Student: The target is an HDOD domain-containing protein from Limnobacter.

Target sequence: MSNKLEAILQTASLMPAIPRAVQEVLKLLQKDETTVDELADAVSLDPVIAAKVLRMANSAFFGRSKQVDKIEDAAYLIGIDSIRTMVLASGMMGSIDNTKNFDLNRFWRLSLLSAYIARDLAKFYGHDGNKAYTAALIHGLGVLAIHKAVPEVAAEIDSTCADNCAYDRADAENKALGFDHAEVSAAIASFWNLPEQIGESIRHYPHPSLQNKPEDMAGLIHVSVALAIDISDNIPYEKWYSTLDAAVHDLLDPTLSRLPELQPRFDKAKQFVDMMVNTH

Starting minibinder sequence: MTKEEFREIVRNAVDYAEENGKSVEEVVVFDIDKDGLLELYVDADEETLFIALLYGGKSSAGLLDLKNSTEEELDEFIDEQYDKMIELIEQ

Folding the sequences together gives this model.
Amino acid sequence: MSNKLEAILQTASLMPAIPRAVQEVLKLLQKDETTVDELADAVSLDPVIAAKVLRMANSAFFGRSKQVDKIEDAAYLIGIDSIRTMVLASGMMGSIDNTKNFDLNRFWRLSLLSAYIARDLAKFYGHDGNKAYTAALIHGLGVLAIHKAVPEVAAEIDSTCADNCAYDRADAENKALGFDHAEVSAAIASFWNLPEQIGESIRHYPHPSLQNKPEDMAGLIHVSVALAIDISDNIPYEKWYSTLDAAVHDLLDPTLSRLPELQPRFDKAKQFVDMMVNTH
Amino acid sequence: MTKEEFREIVRNAVDYAEENGKSVEEVVVFDIDKDGLLELYVDADEETLFIALLYGGKSSAGLLDLKNSTEEELDEFIDEQYDKMIELIEQ
Repeated sequence: MSNKLEAILQTASLMPAIPRAVQEVLKLLQKDETTVDELADAVSLDPVIAAKVLRMANSAFFGRSKQVDKIEDAAYLIGIDSIRTMVLASGMMGSIDNTKNFDLNRFWRLSLLSAYIARDLAKFYGHDGNKAYTAALIHGLGVLAIHKAVPEVAAEIDSTCADNCAYDRADAENKALGFDHAEVSAAIASFWNLPEQIGESIRHYPHPSLQNKPEDMAGLIHVSVALAIDISDNIPYEKWYSTLDAAVHDLLDPTLSRLPELQPRFDKAKQFVDMMVNTH
Repeated sequence: MTKEEFREIVRNAVDYAEENGKSVEEVVVFDIDKDGLLELYVDADEETLFIALLYGGKSSAGLLDLKNSTEEELDEFIDEQYDKMIELIEQ
């Protein structure tokens, strides 16, 4: 890890800010199976996170005919995957201060939606859905860290790059800093002791063809982030293929014929993500 | 904590949210005994009142449709949450 990269991580204060409950849930995602009791134990490490999850579980989004007053019951009623996402969203959004001139709500909406898309798409590429989810969820933390640590450099890069072009952003960051946001995100994943596959997939996601391991999820993360942006910008699914960079069209090809059937799932995921971000 | 103190905390949050047209989030921590802290989480806006109580790894929660509730229904809800708090502590 370069000295400059390490200084950014320390200045951004992201590494010590993540709650223990979030750390434990991220570890549980890496296991083959997680029990409701394990999730509830992890959530109990942070009563504020637990309360926010219970609030969301009781929201109009899930109906109000049956009150839920325990995490275990919420997980049985709503589903363990949904409760895990609520924990991660509540903990991450609650732990990170607003950054001046940075749209944190859009950042988290894109991160959470990317995670859902990556999990769904992982099935078609033979990847582990939970690992794909985790990598996509945290892929953008380096953007946030750079904005907190070097806001004027980040603003210059923002003025020259669109949200939807990871190539151009990564290249501009490398030119200005000597590293890119994907390297910063991968370093955070390593610091949190996540599997090496997650960190390497994140590291390569702006240029997915550079590291060609079969287990590498970089292409999946790249496509998932791009689709999350399209969905967040209300681009109809008929146009999703044409909004992608031509260099990555082959990465979408295995799912292209499935986009009409996937679109309702992604719309439902967007509604859930919007509820979590708006409740925050 | 007395029932009156609990009611005052919740009513103040509800009244503040109504006066400012904004959501209010409060966490109040009580030292119940040597063995634990009780955390009272209150989240109110113009439409809903949410209360969560956390003690010793156990929890209780309640949600009220504040917009469509009478003052009597609000008072009954608050008293119900206080009773849940007592049950949580005494287990």

Tutor: All the structures and effects discussed here are computed predictions about the binding interface, not measurements.

Student: What does G62→L do in the binder's fourth strand?

Tutor: It is predicted to be strongly deleterious. The glycine only grazes target Q67, and with leucine the binder cannot be placed reliably. There may be no room for a side chain here, or the strand may need glycine's backbone freedom.

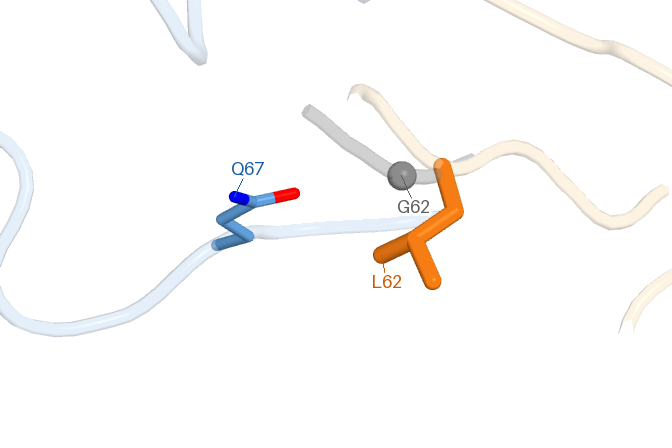
G62→L is shown with target Q67, with the old side chain in gray, the new one in orange and target residues in blue. Throughout, dashed lines are the polar contacts of just the one model drawn; a bond that most other predictions lack is treated as absent in the text.

Student: What about F50→D, in the third strand?

Tutor: Predicted affinity decreases sharply. Binder F50 lies against target L54 and R55, while the aspartate variant has no dependable binding pose. An acid might seem a natural partner for arginine, but this patch probably needs a broad ring to cover the leucine and the arginine's hydrocarbon stem.

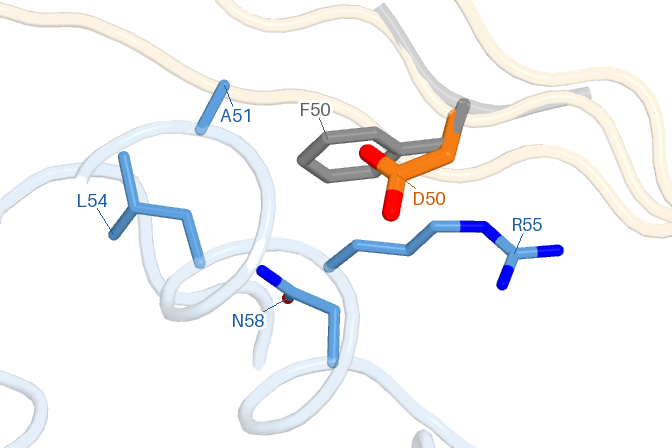
F50→D is overlaid on the earlier design's pose, beside target A51, L54, R55 and N58.

Student: And A61→N, in the fourth strand?

Tutor: This is a much poorer predicted binder. The alanine's methyl group nestles against target L54 and D69. With asparagine the docking becomes uncertain, suggesting that a larger, polar group fits badly there.

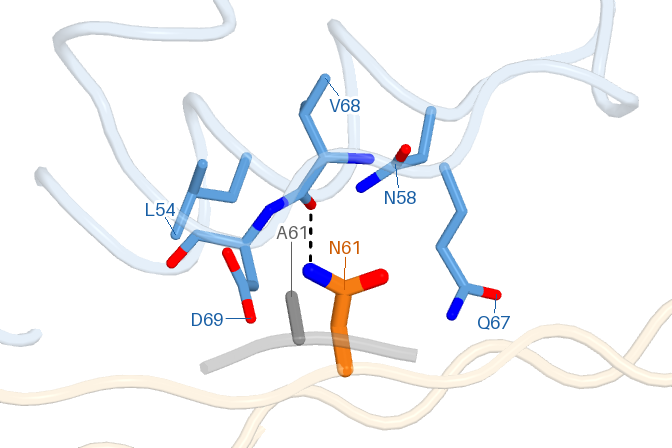
A61→N is shown with target L54, N58, Q67, V68 and D69.

Student: How does A61→K fare?

Tutor: It is predicted to impair binding, though less severely than asparagine. Lysine could in principle pair with target D69, but no convincing arrangement emerges to replace the alanine's contacts. Both swaps point to a need for something small, and the starting sequence remains the best design so far.

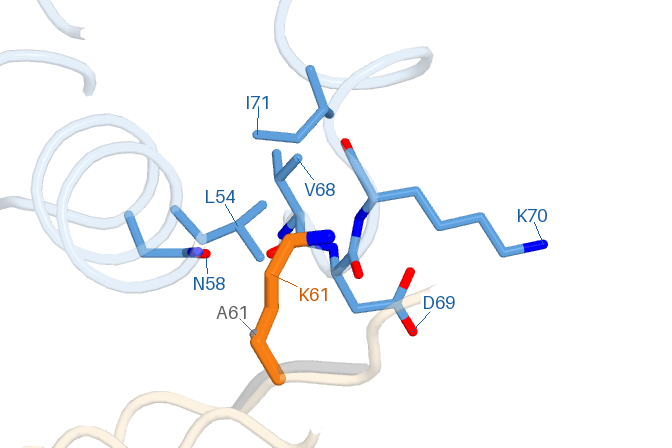
A61→K is overlaid on the earlier design's pose, among target L54, N58, V68, D69, K70 and I71.

Student: What happens with L53→F, in the third strand?

Tutor: Predicted affinity increases greatly, making this the best design so far. Neither side chain touches the target consistently, yet the interface shifts. Binder E25 gains a salt bridge to target R55, and binder D35 and L37 settle against target P47. Meanwhile, binder E39, Y41 and D43 lose their packing against target P47, A51 and R55, respectively. The larger ring may act indirectly, by altering how the binder's strands are presented.

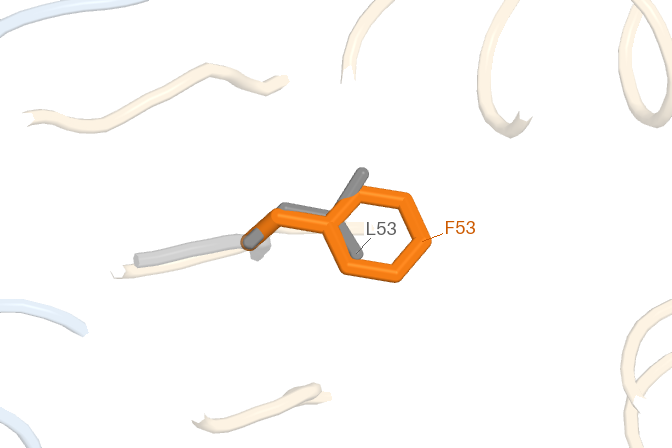
L53→F is shown with no target residue near enough to be drawn.

Student: With F53 in place, what does I89→V do in the second helix?

Tutor: It is predicted to be beneficial, and it is carried forward alongside F53. The swap shortens a branched side chain by one carbon. Neither residue has a lasting contact with the target, so the contacts do not explain the gain.

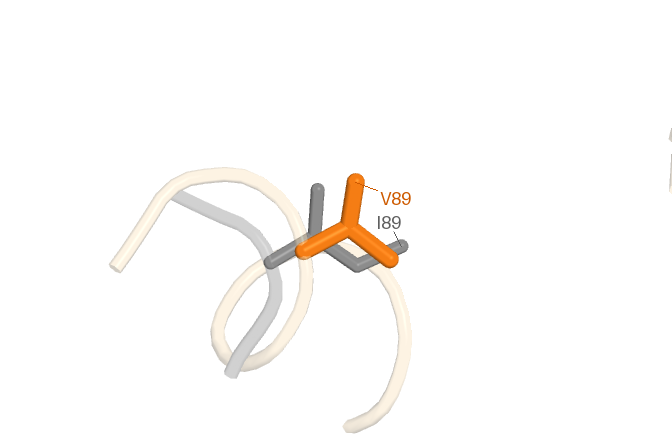
I89→V is shown with no target residue within drawing range.

Student: What about L37→V, in the second strand?

Tutor: This variant is a poorer predicted binder than the best design so far, so leucine stays. Both side chains rest on target P47 and V48. Elsewhere, binder V27 now meets target V48 and binder E39 lies against target R55, but binder E25 loses a salt bridge to target K52. The shorter side chain may nudge the binder into a less favorable position.

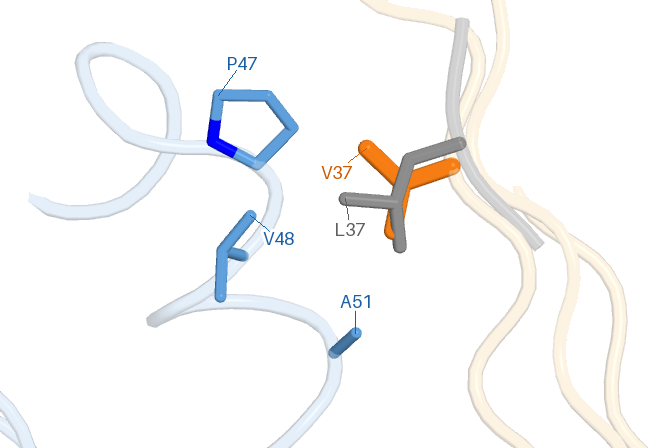
L37→V is shown with target P47, V48 and A51.

Student: And L54→A, in the binder's third strand?

Tutor: It is predicted to be highly damaging. The binder's leucine spans target P47, A50 and A51, whereas alanine reaches only P47. Binder A61 picks up a contact with target L54, but that apparently cannot make up for leaving part of this nonpolar helical surface uncovered.

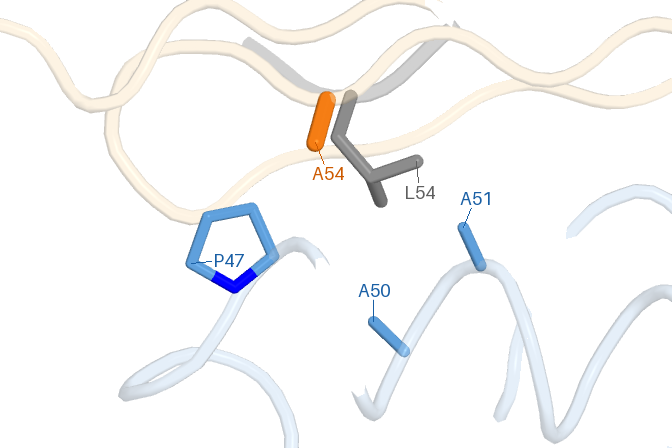
Binder L54→A is shown with target P47, A50 and A51.

Student: What does L54→Y do at the same position?

Tutor: Predicted affinity decreases steeply. The leucine's fit against target P47, A50 and A51 gives way to a complex that cannot be modelled with confidence. Tyrosine is plausibly too bulky or polar and alanine too short, so leucine is retained.

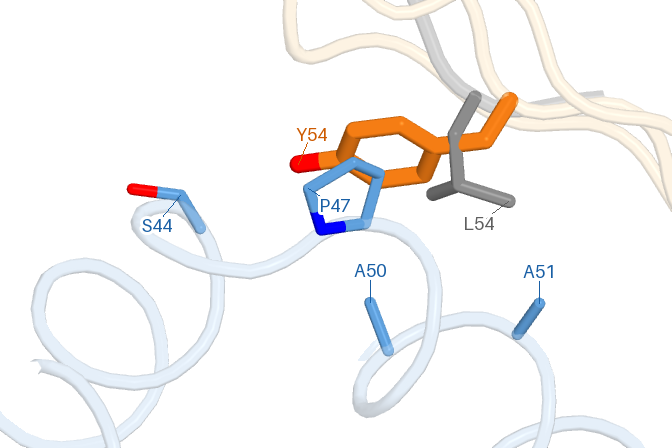
Binder L54→Y is shown with target S44, P47, A50 and A51.

Student: How about E25→M, in the first strand?

Tutor: That swap is predicted to be deleterious. The glutamate forms salt bridges with target K52 and R55, while methionine merely brushes R55. Methionine has similar reach but no charge, so the lost attraction is the likely cause.

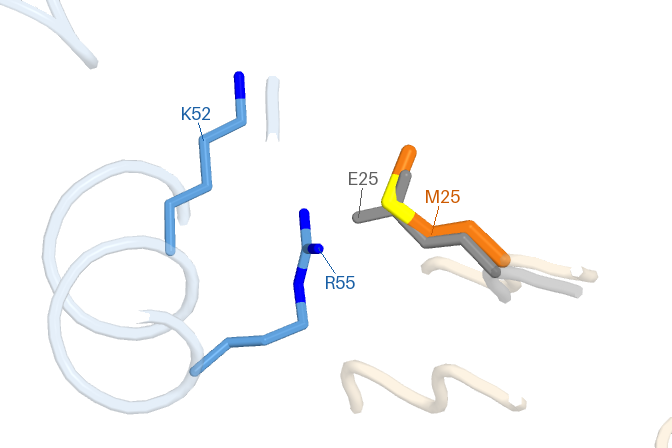
E25→M is shown with target K52 and R55.

Student: What comes of L63→F, in the fourth strand?

Tutor: It is predicted to impair binding severely. Leucine sits against target Q67, and phenylalanine touches both Q67 and target R64, but binder E46 loses its contact with target A60. Accommodating the ring may disturb the fit elsewhere, so touching more of the target locally need not help.

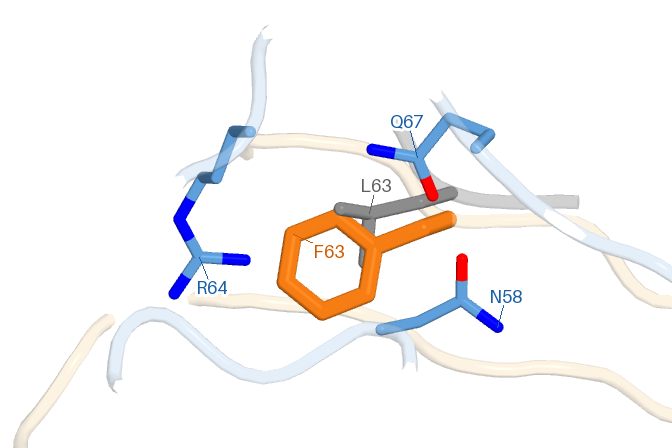
L63→F is shown with target N58, R64 and Q67.

Student: And E39→Y, in the second strand?

Tutor: It is predicted to improve binding, and Y39 joins F53 and V89 in the best design so far. The glutamate touches target A51 and forms a salt bridge with target R55. Tyrosine lies across target A51, K52 and R55, and hydrogen-bonds to R55. Binder E25 loses its salt bridges to K52 and R55, and binder L37 loses touch with target V48. Broad packing combined with a hydrogen bond seems to outweigh those losses.

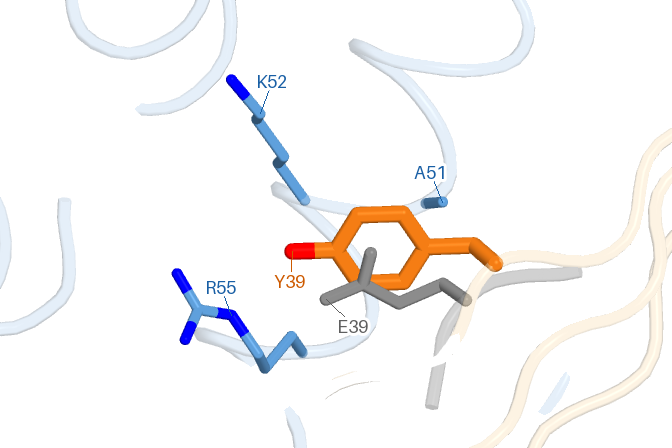
E39→Y is shown with target A51, K52 and R55.

Student: What does Y39→T do from there?

Tutor: It gives a far poorer predicted binder. Threonine keeps the contact with target A51 but loses those with K52 and R55, including the hydrogen bond. Binder L54 gains a contact with target A50, without rescuing the variant. Threonine has a hydroxyl too, but it is probably too short to reach R55 as tyrosine and glutamate do.

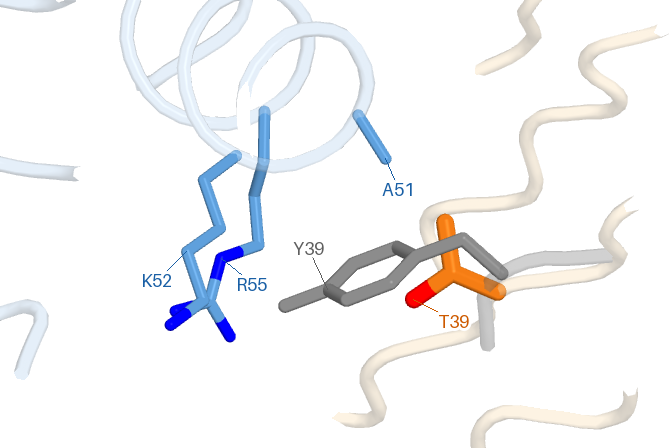
Y39→T is shown with target A51, K52 and R55.

Student: What about F50→E, in the third strand?

Tutor: It is predicted to be very damaging. In this design the ring covers target L54, R55 and N58, and with glutamate the binder finds no well-defined placement. Since aspartate also fares badly, the trouble is probably the exchange of a large nonpolar face for a charge, whatever the acid's length.

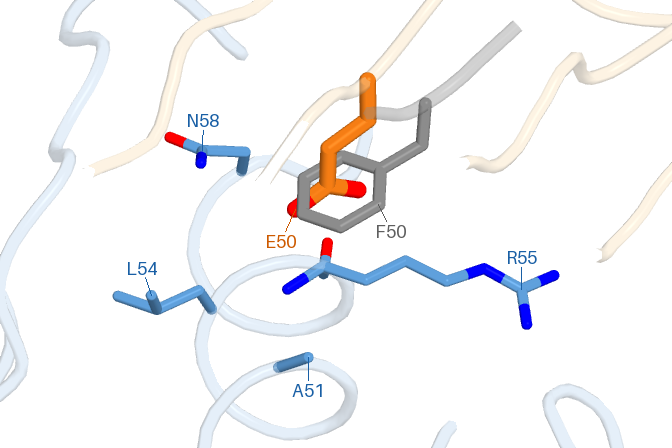
F50→E is shown with target A51, L54, R55 and N58.

Student: How does L37→V behave now that Y39 is present?

Tutor: It is predicted to be about neutral, and the best design so far keeps its leucine. Either residue contacts only target P47. The same swap earlier comes with the loss of the salt bridge between binder E25 and target K52. That bridge is already gone here, which may be why valine is now tolerated.

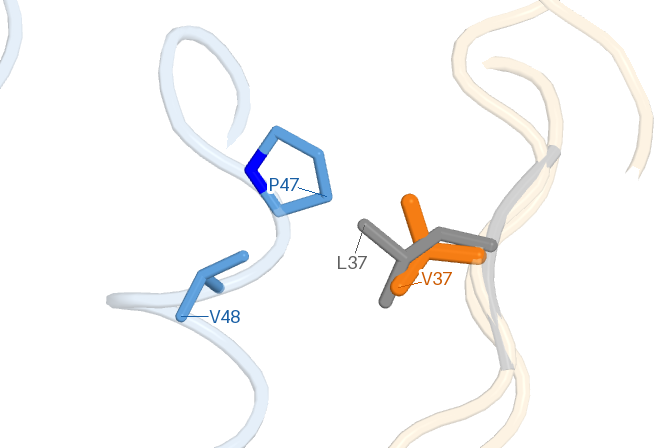
L37→V is shown with target P47 and V48.

Student: Which design is best overall?

Tutor: The one carrying L53→F, I89→V and E39→Y. It is a far better predicted binder than the start, and its interface is modelled with confidence.

Final sequence: MTKEEFREIVRNAVDYAEENGKSVEEVVVFDIDKDGLLYLYVDADEETLFIAFLYGGKSSAGLLDLKNSTEEELDEFIDEQYDKMIELVEQ

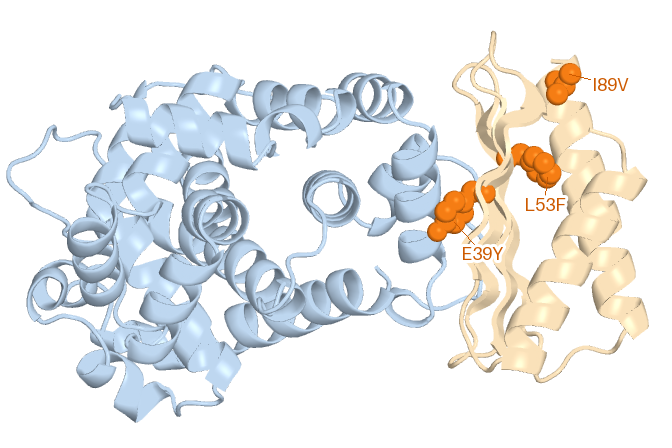
The whole final complex is shown with the target in pale blue, the binder in pale orange and the side chains that differ from the start as orange spheres.

Student: So what does this target want from a binder?

Tutor: The predictions favor strands that lay well-sized nonpolar and aromatic side chains along the target's helical surface from P47 to N58. Leucine at binder position 54 covers target P47 and A51. Leucine at binder position 37 also meets P47, with valine tolerated only in the design containing Y39. Binder F50 covers target L54, R55 and N58, while binder Y39 spans target A51, K52 and R55. Binder Y41 also rests on R55, so that arginine ends up among aromatic rings.

Along the neighboring target loop, binder S59 and A61 hydrogen-bond to D69 and binder L63 to Q67, all with backbone atoms involved, and binder K84 forms a salt bridge with target D69. Here the predictions favor keeping binder A61 and G62 small, and leucine over phenylalanine at 63. Away from direct contact, they prefer F53 and V89 in the binder.

They disfavor acids at binder position 50, alanine or tyrosine at 54, a short side chain such as threonine at 39, and added bulk at 61 to 63. They also argue against removing the charge of binder E25 while it pairs with target K52 and R55.